Q: The target is the protein CutA from Tylenchina: MVVVPIKVVYVTVPSMEIGKRIAHALVRSRLAACVNIVPQLTSIYEWKGKVQEDAESMLIIKTGQERLEQLRELVMKLHPYEVPEFVALPVEYGSEPYLRWVSDQISGSEGLIPEVEEAQKQKKDGKKEDE

The starting minibinder is: MRKDEVEELVLEEEDFKLYALKGGKKEPRYFIEFNDDDAIFIIFLDAEEFEKIKKNPELALKLIDEVRRRSR

A model of the two together, with the target as the first chain:
């Protein structure tokens, strides 16, 4: 069993409900081992010349480097912002049993086709034998 | 840029919700959301499937049943 580079990904969401939707999708698809949701985040930023102050939630996502692109794609598909905050940081140090657990949770032999996309894939994956 | 899209709850049925994300520069995204034992499931739809389910919500139940079978 090989331990891959582990990443922590931060994603800001507008609500707990949207955060839970994304978190469940990531864990069930094995794109993430764990997602923590930190509620009551206050985001302060400038938008169109005015300082904004928004109540949001933060997703703290534990995953592996090999999963980042597919994880990003799924987050972007479910996220209501045009350009959501999506920042990945390396885990410089962690307990070996924990990092191994993370690696195990995101392991798979058939790749990372999220179960949430199966309906679309079945319709688009027609054989060309009739052509 | 940050808030260009709107998430619309299109249908709220007993067994599922139908959502559309649109209004920004990204292509519209459509999906079903349903719960199974406190887990939240998503099924992405193309535009044709979305319009069919919007008109006949029972069609979503077939997709939901298929996902439940594959998840068990």
């Amino acid at each position: 069993m090989v331990v891959v580079p582990i990443k922590v990904v931060y994603v800001t969401v507008p609500s707990m409900e949207i955060g839970k939707r994304i978190a469940h999708a990531l864990v069930r698809s094995r794109l993430a081992a764990c997602v923590n949701i930190v509620p009551q985040l206050t985001s302060i930023y400038e938008w169109k010349g005015k300082v904004q102050e928004d109540a949001e939630s933060m997703l703290i996502i534990k995953t592996g480097q090999e999963r980042l692109e597919q994880l990003r794609e799924l987050v972007m598909k479910l996220h209501p912002y045009e350009v959501p905050e999506f920042v990945a940081l390396p885990v410089e140090y962690g307990s070996e049993p924990y990092l191994r657990w993370v690696s195990d949770q995101i392991s798979g032999s058939e790749g990372l086709i999220p179960e949430v996309e199966e309906a679309q894939k079945q319709k688009k994956d027609g054989k060309k034998e009739d052509e | 840029m940050r808030k260009d899209e709107v998430e619309e709850l299109v249908l709220e049925e007993e067994d599922f919700k139908l959502y559309a994300l649109k209004g920004g520069k990204k292509e519209p995204r459509y999906f079903i959301e349903f719960n199974d034992d406190d887990a939240i499931f998503i099924i992405f739809l193309d535009a044709e499937e979305f319009e069919k389910i919007k008109k006949n919500p029972e069609l979503a139940l077939k997709l939901i049943d298929e996902v439940r079978r594959r998840s068990r």

A: All structures and binding effects here are predictions, not measurements, and may be mistaken.

Q: The first candidate changes binder Tyr19 to Ile, Lys26 to Arg and Leu63 to Lys. Is that bad news for binding?

A: No, good news: predicted binding rises. Lys26 hydrogen-bonds to the backbone of target Met76 and Tyr81. Arg26 keeps those bonds and adds the backbone of target His79, plausibly because its guanidinium group donates in several directions. Ile19 gives up tyrosine's hydrogen bond to target Arg21, and position 63 has no lasting contact either way. The credit cannot be divided, and all three substitutions enter the parent sequence, on which the next candidate is built.

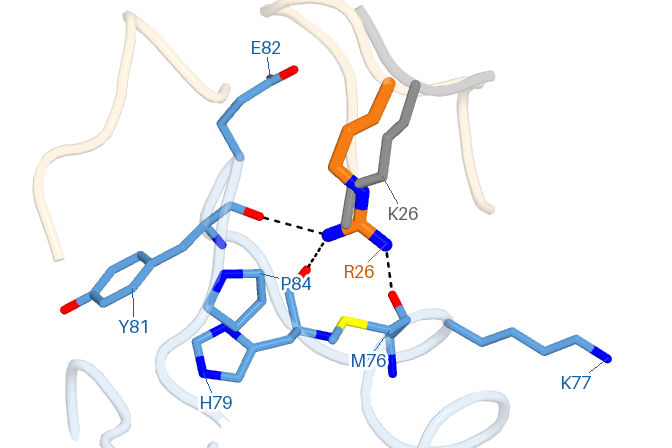
Binder Lys26 to Arg, with the old side chain gray, the new one orange and target residues, including Met76, His79 and Tyr81, blue. Throughout, dashed lines are the polar contacts of just the one model drawn; the text counts only contacts that most of the models share.

Q: What is the impact on binding strength of Arg2 to Phe with Arg26 to Phe?

A: Predicted strength decreases sharply, so the parent sequence stays. Phe2 rests against target Trp47 as arginine does. Phe26, however, has no side-chain donors for the backbone of target Met76, His79 and Tyr81, and only grazes Glu82. The binder shifts, and those missing bonds are the likeliest cause of the loss.

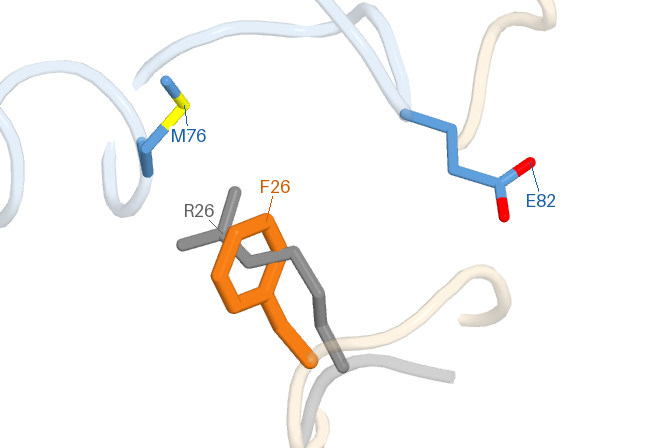
Binder Arg26 to Phe near target Met76 and Glu82, with the old binder laid onto the new pose.

Q: With Arg2 to Met, Lys3 to Thr and Glu49 to Ile, does the candidate bind less or more avidly than the parent sequence?

A: Less avidly, in the prediction. Met2 still leans on target Trp47. Lys3 lies against target Tyr81, whereas the shorter Thr3 hydrogen-bonds to Trp47 instead. Position 49 stays out of contact. Binder Val6 and Leu21 also come off target Pro80, so a weaker hold on that loop may outweigh the new bond.

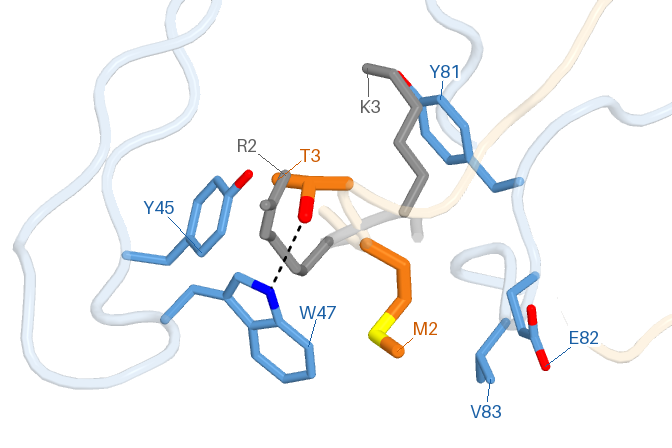
Binder Lys3 to Thr and Arg2 to Met, with target Tyr45, Trp47 and Tyr81.

Q: Do Glu8 to Tyr, Arg26 to Gln and Arg70 to Ala tighten or loosen the modelled complex?

A: They loosen it. Tyr8 forfeits a salt bridge to target Arg21, and Ala70 loses touch with target Pro114. Gln26 bonds to the backbone of target Glu82 but misses Met76, His79 and Tyr81. Each substitution removes something, so any could contribute.

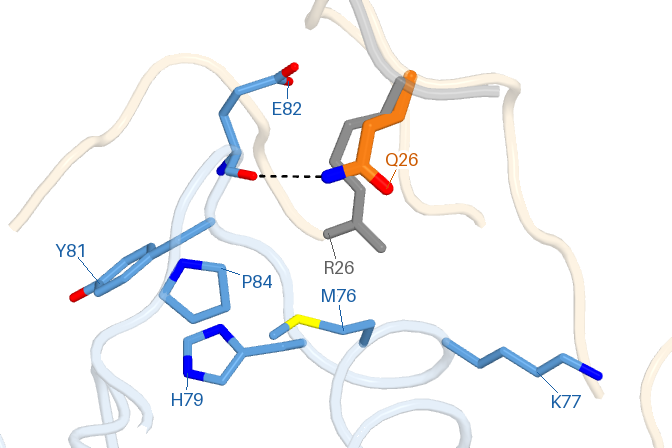
Binder Arg26 to Gln, with target Met76, His79, Tyr81 and Glu82.

Q: Would a candidate with Lys25 to Glu and Ser71 to Asn bind less well than the parent sequence?

A: Yes, it is expected to bind less well. Position 25 keeps its backbone hydrogen bond to target Glu82, but now sets a negative charge beside that acid, and the binder moves. Asn71 bonds to target Arg28, which serine only brushes. Repulsion may cost more than that bond returns.

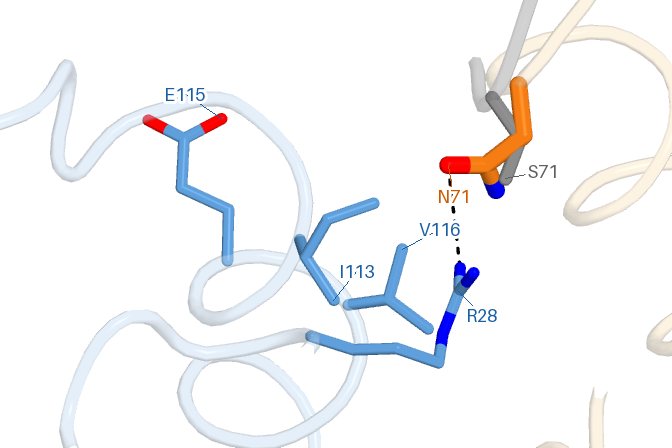
Binder Ser71 to Asn, with target Arg28 and Glu115.

Q: In which direction do Arg2 to Ala, Ile19 to Glu and Arg26 to Ser shift affinity?

A: Downward; predicted affinity drops steeply. Glu19 gains a salt bridge to target Arg21, but Ala2 leaves target Trp47 and the binder repositions. Ser26 bonds to target Glu82 alone, apparently too short to reach the other backbone groups that arginine holds.

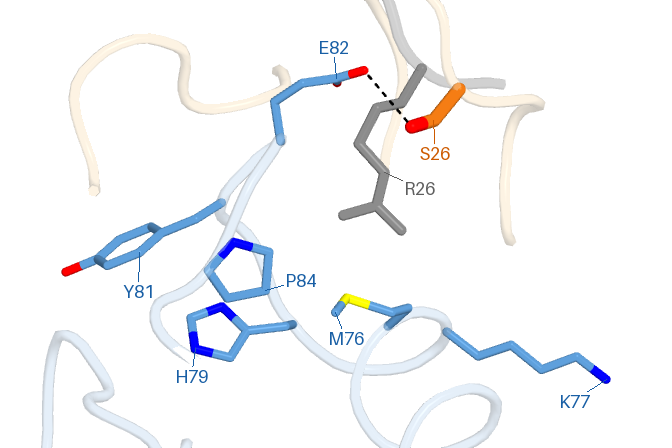
Binder Arg26 to Ser, with target Met76, His79, Tyr81 and Glu82.

Q: Are Ala39 to Ser and Ile40 to Thr bad news for binding?

A: Yes, predicted binding suffers badly. Ile40, on the binder's fourth strand, lies against Lys20, Arg21 and His24 of a target helix and makes a backbone hydrogen bond to His24. Thr40 retains only the packing on His24. Position 39 skims target His24 and Arg28 either way. Lysine and arginine have long hydrocarbon stems, which the smaller, more polar threonine probably covers poorly.

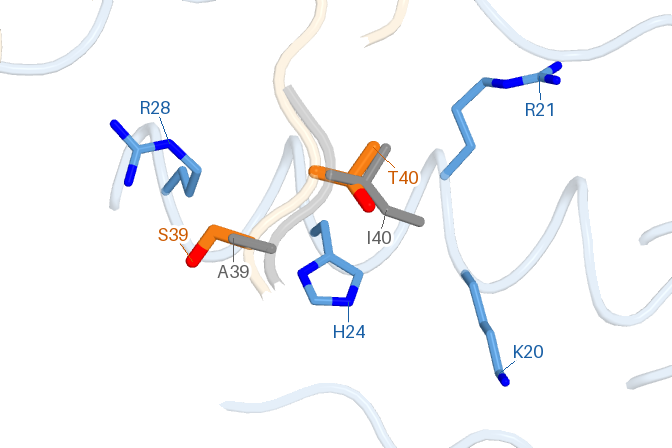
Binder Ile40 to Thr and Ala39 to Ser, with target Lys20, Arg21, His24 and Arg28.

Q: How do Asp38 to Gly, Glu49 to Gln and Ser71 to Asn affect binding strength?

A: Computed strength is essentially unaffected, and the substitutions are not kept. Asn71 gains hydrogen bonds to target Arg28 and Glu115. Gly38, like aspartate, hardly meets target His24, and Gln49 just reaches target Gln122 and Lys123. The new bonds bring no evident gain, perhaps because they only replace bonds to water.

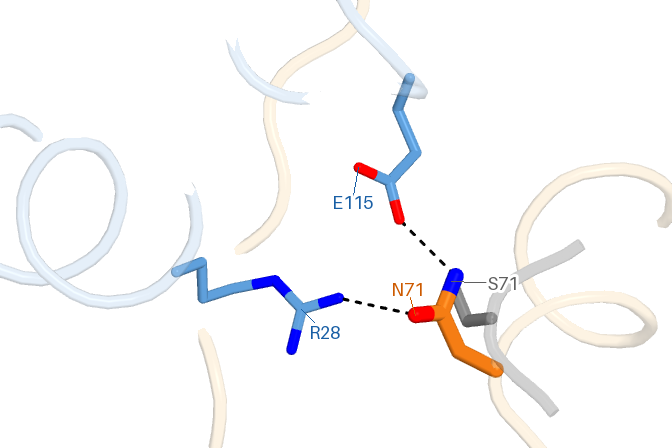
Binder Ser71 to Asn beside target Arg28 and Glu115.

Q: Does a candidate with Met1 to Pro and Lys25 to Glu bind less or more avidly?

A: Less avidly, as modelled. Pro1 settles on target Tyr45, whereas methionine makes only glancing contacts. Glu25 again sits near target Glu82, and the binder again shifts, with its Arg29 losing a bond to the backbone of target Met76. Both Glu25 candidates lose ground, which supports repulsion without isolating it.

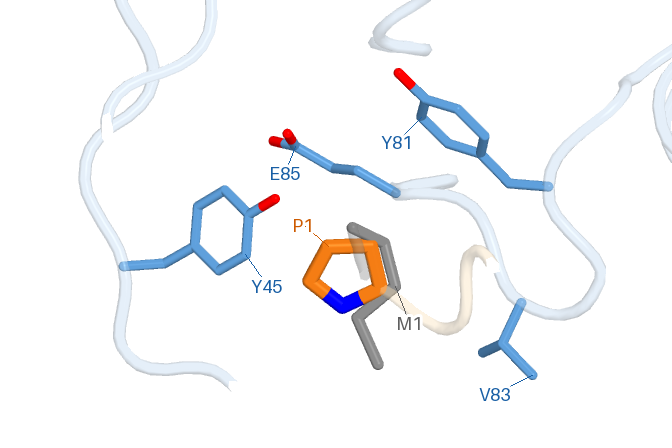
Binder Met1 to Pro, with target Tyr45, Tyr81, Val83 and Glu85.

Q: Do Glu33 to Asp and Glu49 to Gln tighten or loosen the complex?

A: They loosen the modelled complex greatly. Asp33 keeps the salt bridge to target Arg21 and remains near target Glu17, while Gln49 merely brushes target Glu118, so the local contacts don't explain it. Gln49 also appears in a neutral candidate, which casts suspicion on Asp33. The binder shifts, possibly to let the shorter acid reach its partner.

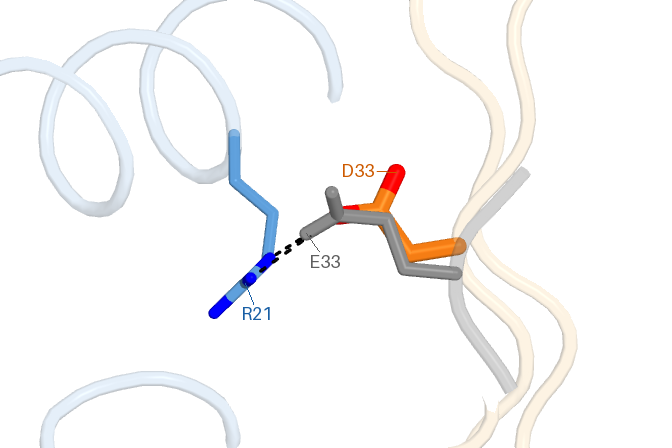
Binder Glu33 to Asp beside target Arg21.

Q: Would Arg2 to Trp, Arg26 to Asn and Phe44 to Ala make it bind less well?

A: Yes, far less well by prediction, and the binder finds no reliable placement, so its new contacts are unknown. In the parent sequence, Arg2 meets target Trp47, Arg26 grips the target backbone, and Phe44 nestles against target Leu74, Lys77, Leu78 and Val116. Removing that hydrophobic ring along with the arginines may leave too few anchors.

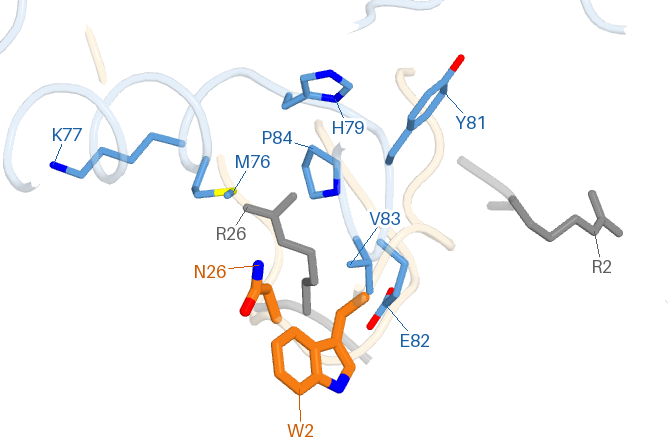
Binder Arg26 to Asn and Arg2 to Trp, laid onto the earlier pose, with target Met76, His79, Tyr81 and Glu82.

Q: Which way do Phe41 to Tyr and Leu45 to His move affinity?

A: Downward, by a large predicted margin. Tyr41 stays on target Arg28 and adds a hydrogen bond to it, but loses phenylalanine's contact with target Glu115. Neither residue at position 45 holds the target. Some distant contacts rearrange, yet nothing clearly accounts for so large a drop.

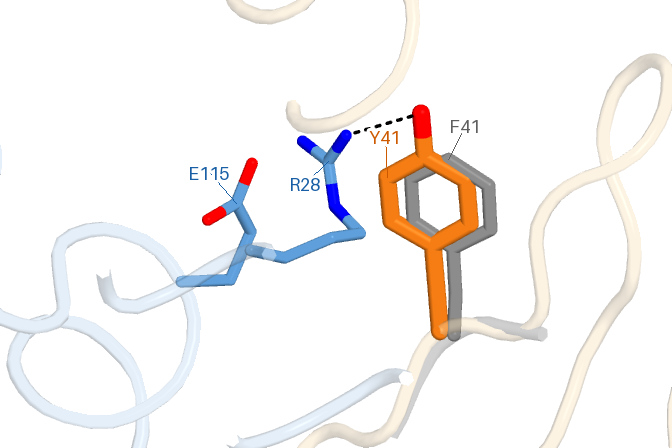
Binder Phe41 to Tyr, with target Arg28 and Glu115.

Q: Is Phe41 to Glu with Leu45 to Asp bad news?

A: Yes, predicted binding suffers severely, and the complex is too uncertain to read contacts from. Glu41 replaces the ring lying on target Arg28 and Glu115. Both polar pairs at these binder positions fare poorly, so the hydrophobic originals might also support the binder's own fold.

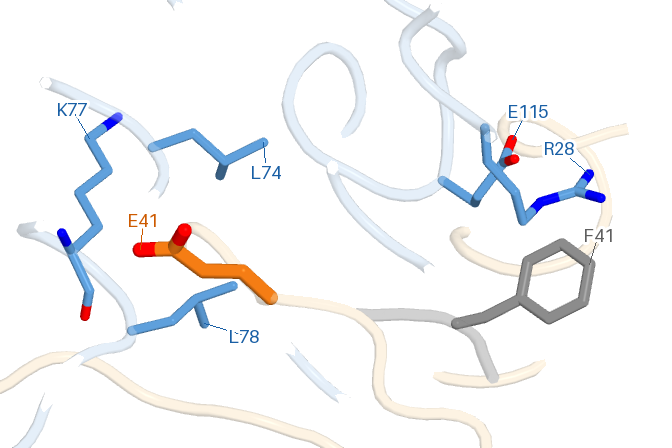
Binder Phe41 to Glu, laid onto the earlier pose, with target Arg28, Leu74, Leu78 and Glu115.

Q: What do Arg2 to Glu, Glu33 to Tyr and Phe41 to Glu do to binding strength?

A: Computed strength decreases greatly, and the binder shifts. Glu2 trades target Trp47 for backbone bonds with target Glu82 and Val83, though its charge sits near that of Glu82. Tyr33 touches target Arg21 but cannot form the salt bridge. Glu41 does form one with target Arg28, which fails to rescue the combination.

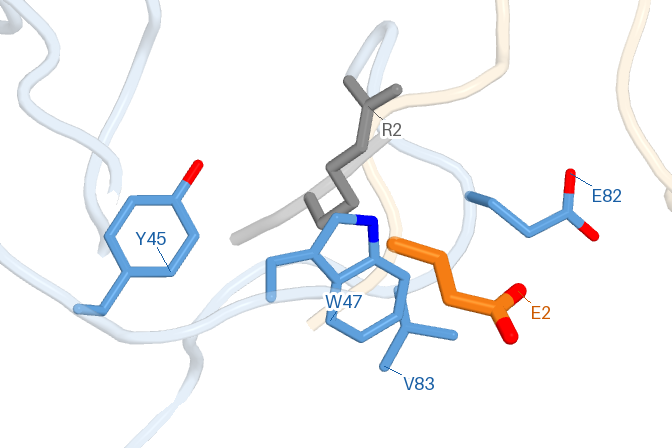
Binder Arg2 to Glu, with target Tyr45, Trp47, Glu82 and Val83.

Q: With Glu5 to Gly and Asp38 to Gly, is binding less or more avid?

A: More avid, the prediction says, and both join the parent sequence. Glu5 has no stable contact and Gly5 only grazes target Pro80, while position 38 still just brushes target His24. The larger change lies elsewhere: as the binder resettles, its Arg2 pairs backbone to backbone with target Glu82 and Val83, and its Asp4 with Glu82. Some contacts go, including binder Glu8's salt bridge to target Arg21. Flexibility at position 5 may ease the pairing, though neither glycine is tested alone.

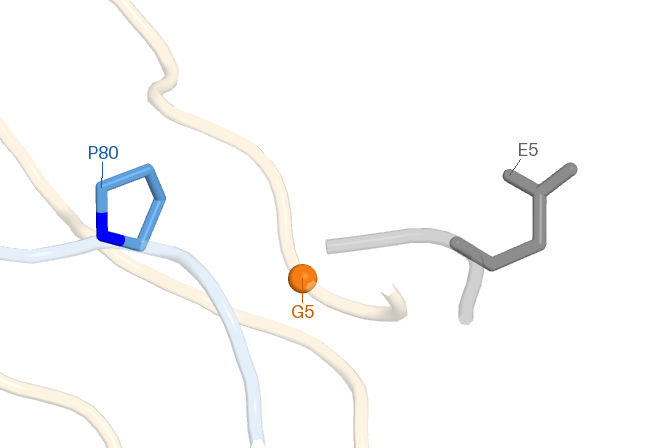
Binder Glu5 to Gly near target Pro80, with the old binder laid onto the new pose.

Q: Do Lys17 to Arg and Glu49 to Gln tighten or loosen the complex?

A: Neither; modelled binding is about the same, and the parent sequence stays. Binder Arg17 preserves lysine's salt bridge to target Glu17 but also approaches the like-charged target Arg21. Position 49 has no lasting contact before or after.

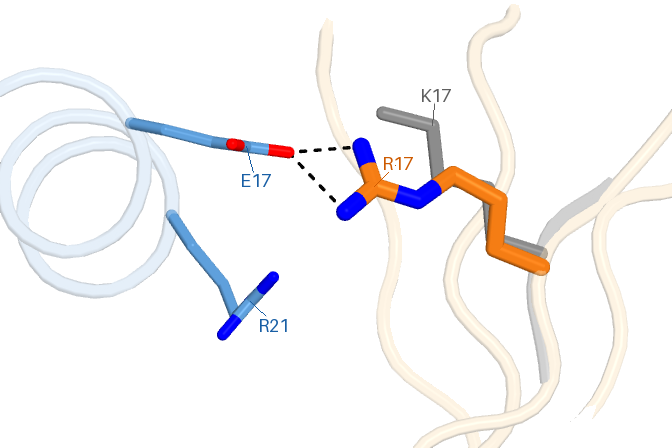
Binder Lys17 to Arg, with target Glu17 and Arg21.

Q: Which design is best overall?

A: It carries Glu5 to Gly, Tyr19 to Ile, Lys26 to Arg, Asp38 to Gly and Leu63 to Lys. It is predicted to bind far better than the start, with a confidently modelled interface.

Its sequence is: MRKDGVEELVLEEEDFKLIALKGGKREPRYFIEFNDDGAIFIIFLDAEEFEKIKKNPELALKKIDEVRRRSR

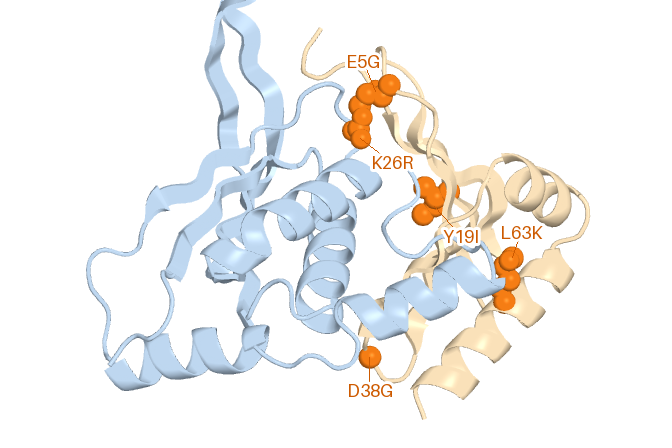
The whole final complex, with the target pale blue, the binder pale orange and side chains that differ from the start as orange spheres.

Q: What does this target want from a binder?

A: Along target Met76 to Val83, the predictions favor hydrogen bonds to the backbone. Binder Arg26 and Arg29 supply long donor side chains, while Arg2 and Asp4 pair through their own backbone, perhaps helped by Gly5. Nearby, binder Lys3 lies on target Tyr45 and Tyr81 and bridges to Asp54 and Glu56.

On the target's helices they favor substantial hydrophobic side chains: binder Ile40 on target Lys20, Arg21 and His24; binder Phe41 on target Arg28; and binder Leu21, Phe31, Ile42 and Phe44 around target Leu78. Glutamates at binder positions 7 and 33 complement target Arg21.

They disfavor replacing binder Arg26, putting an acid at 25, shortening Glu33, shrinking 40 or 44, and making 41 and 45 polar. Those warnings are inferred from combined substitutions. Overall, the predictions favor keeping the backbone bonds and hydrophobic cover over adding an isolated hydrogen bond or salt bridge.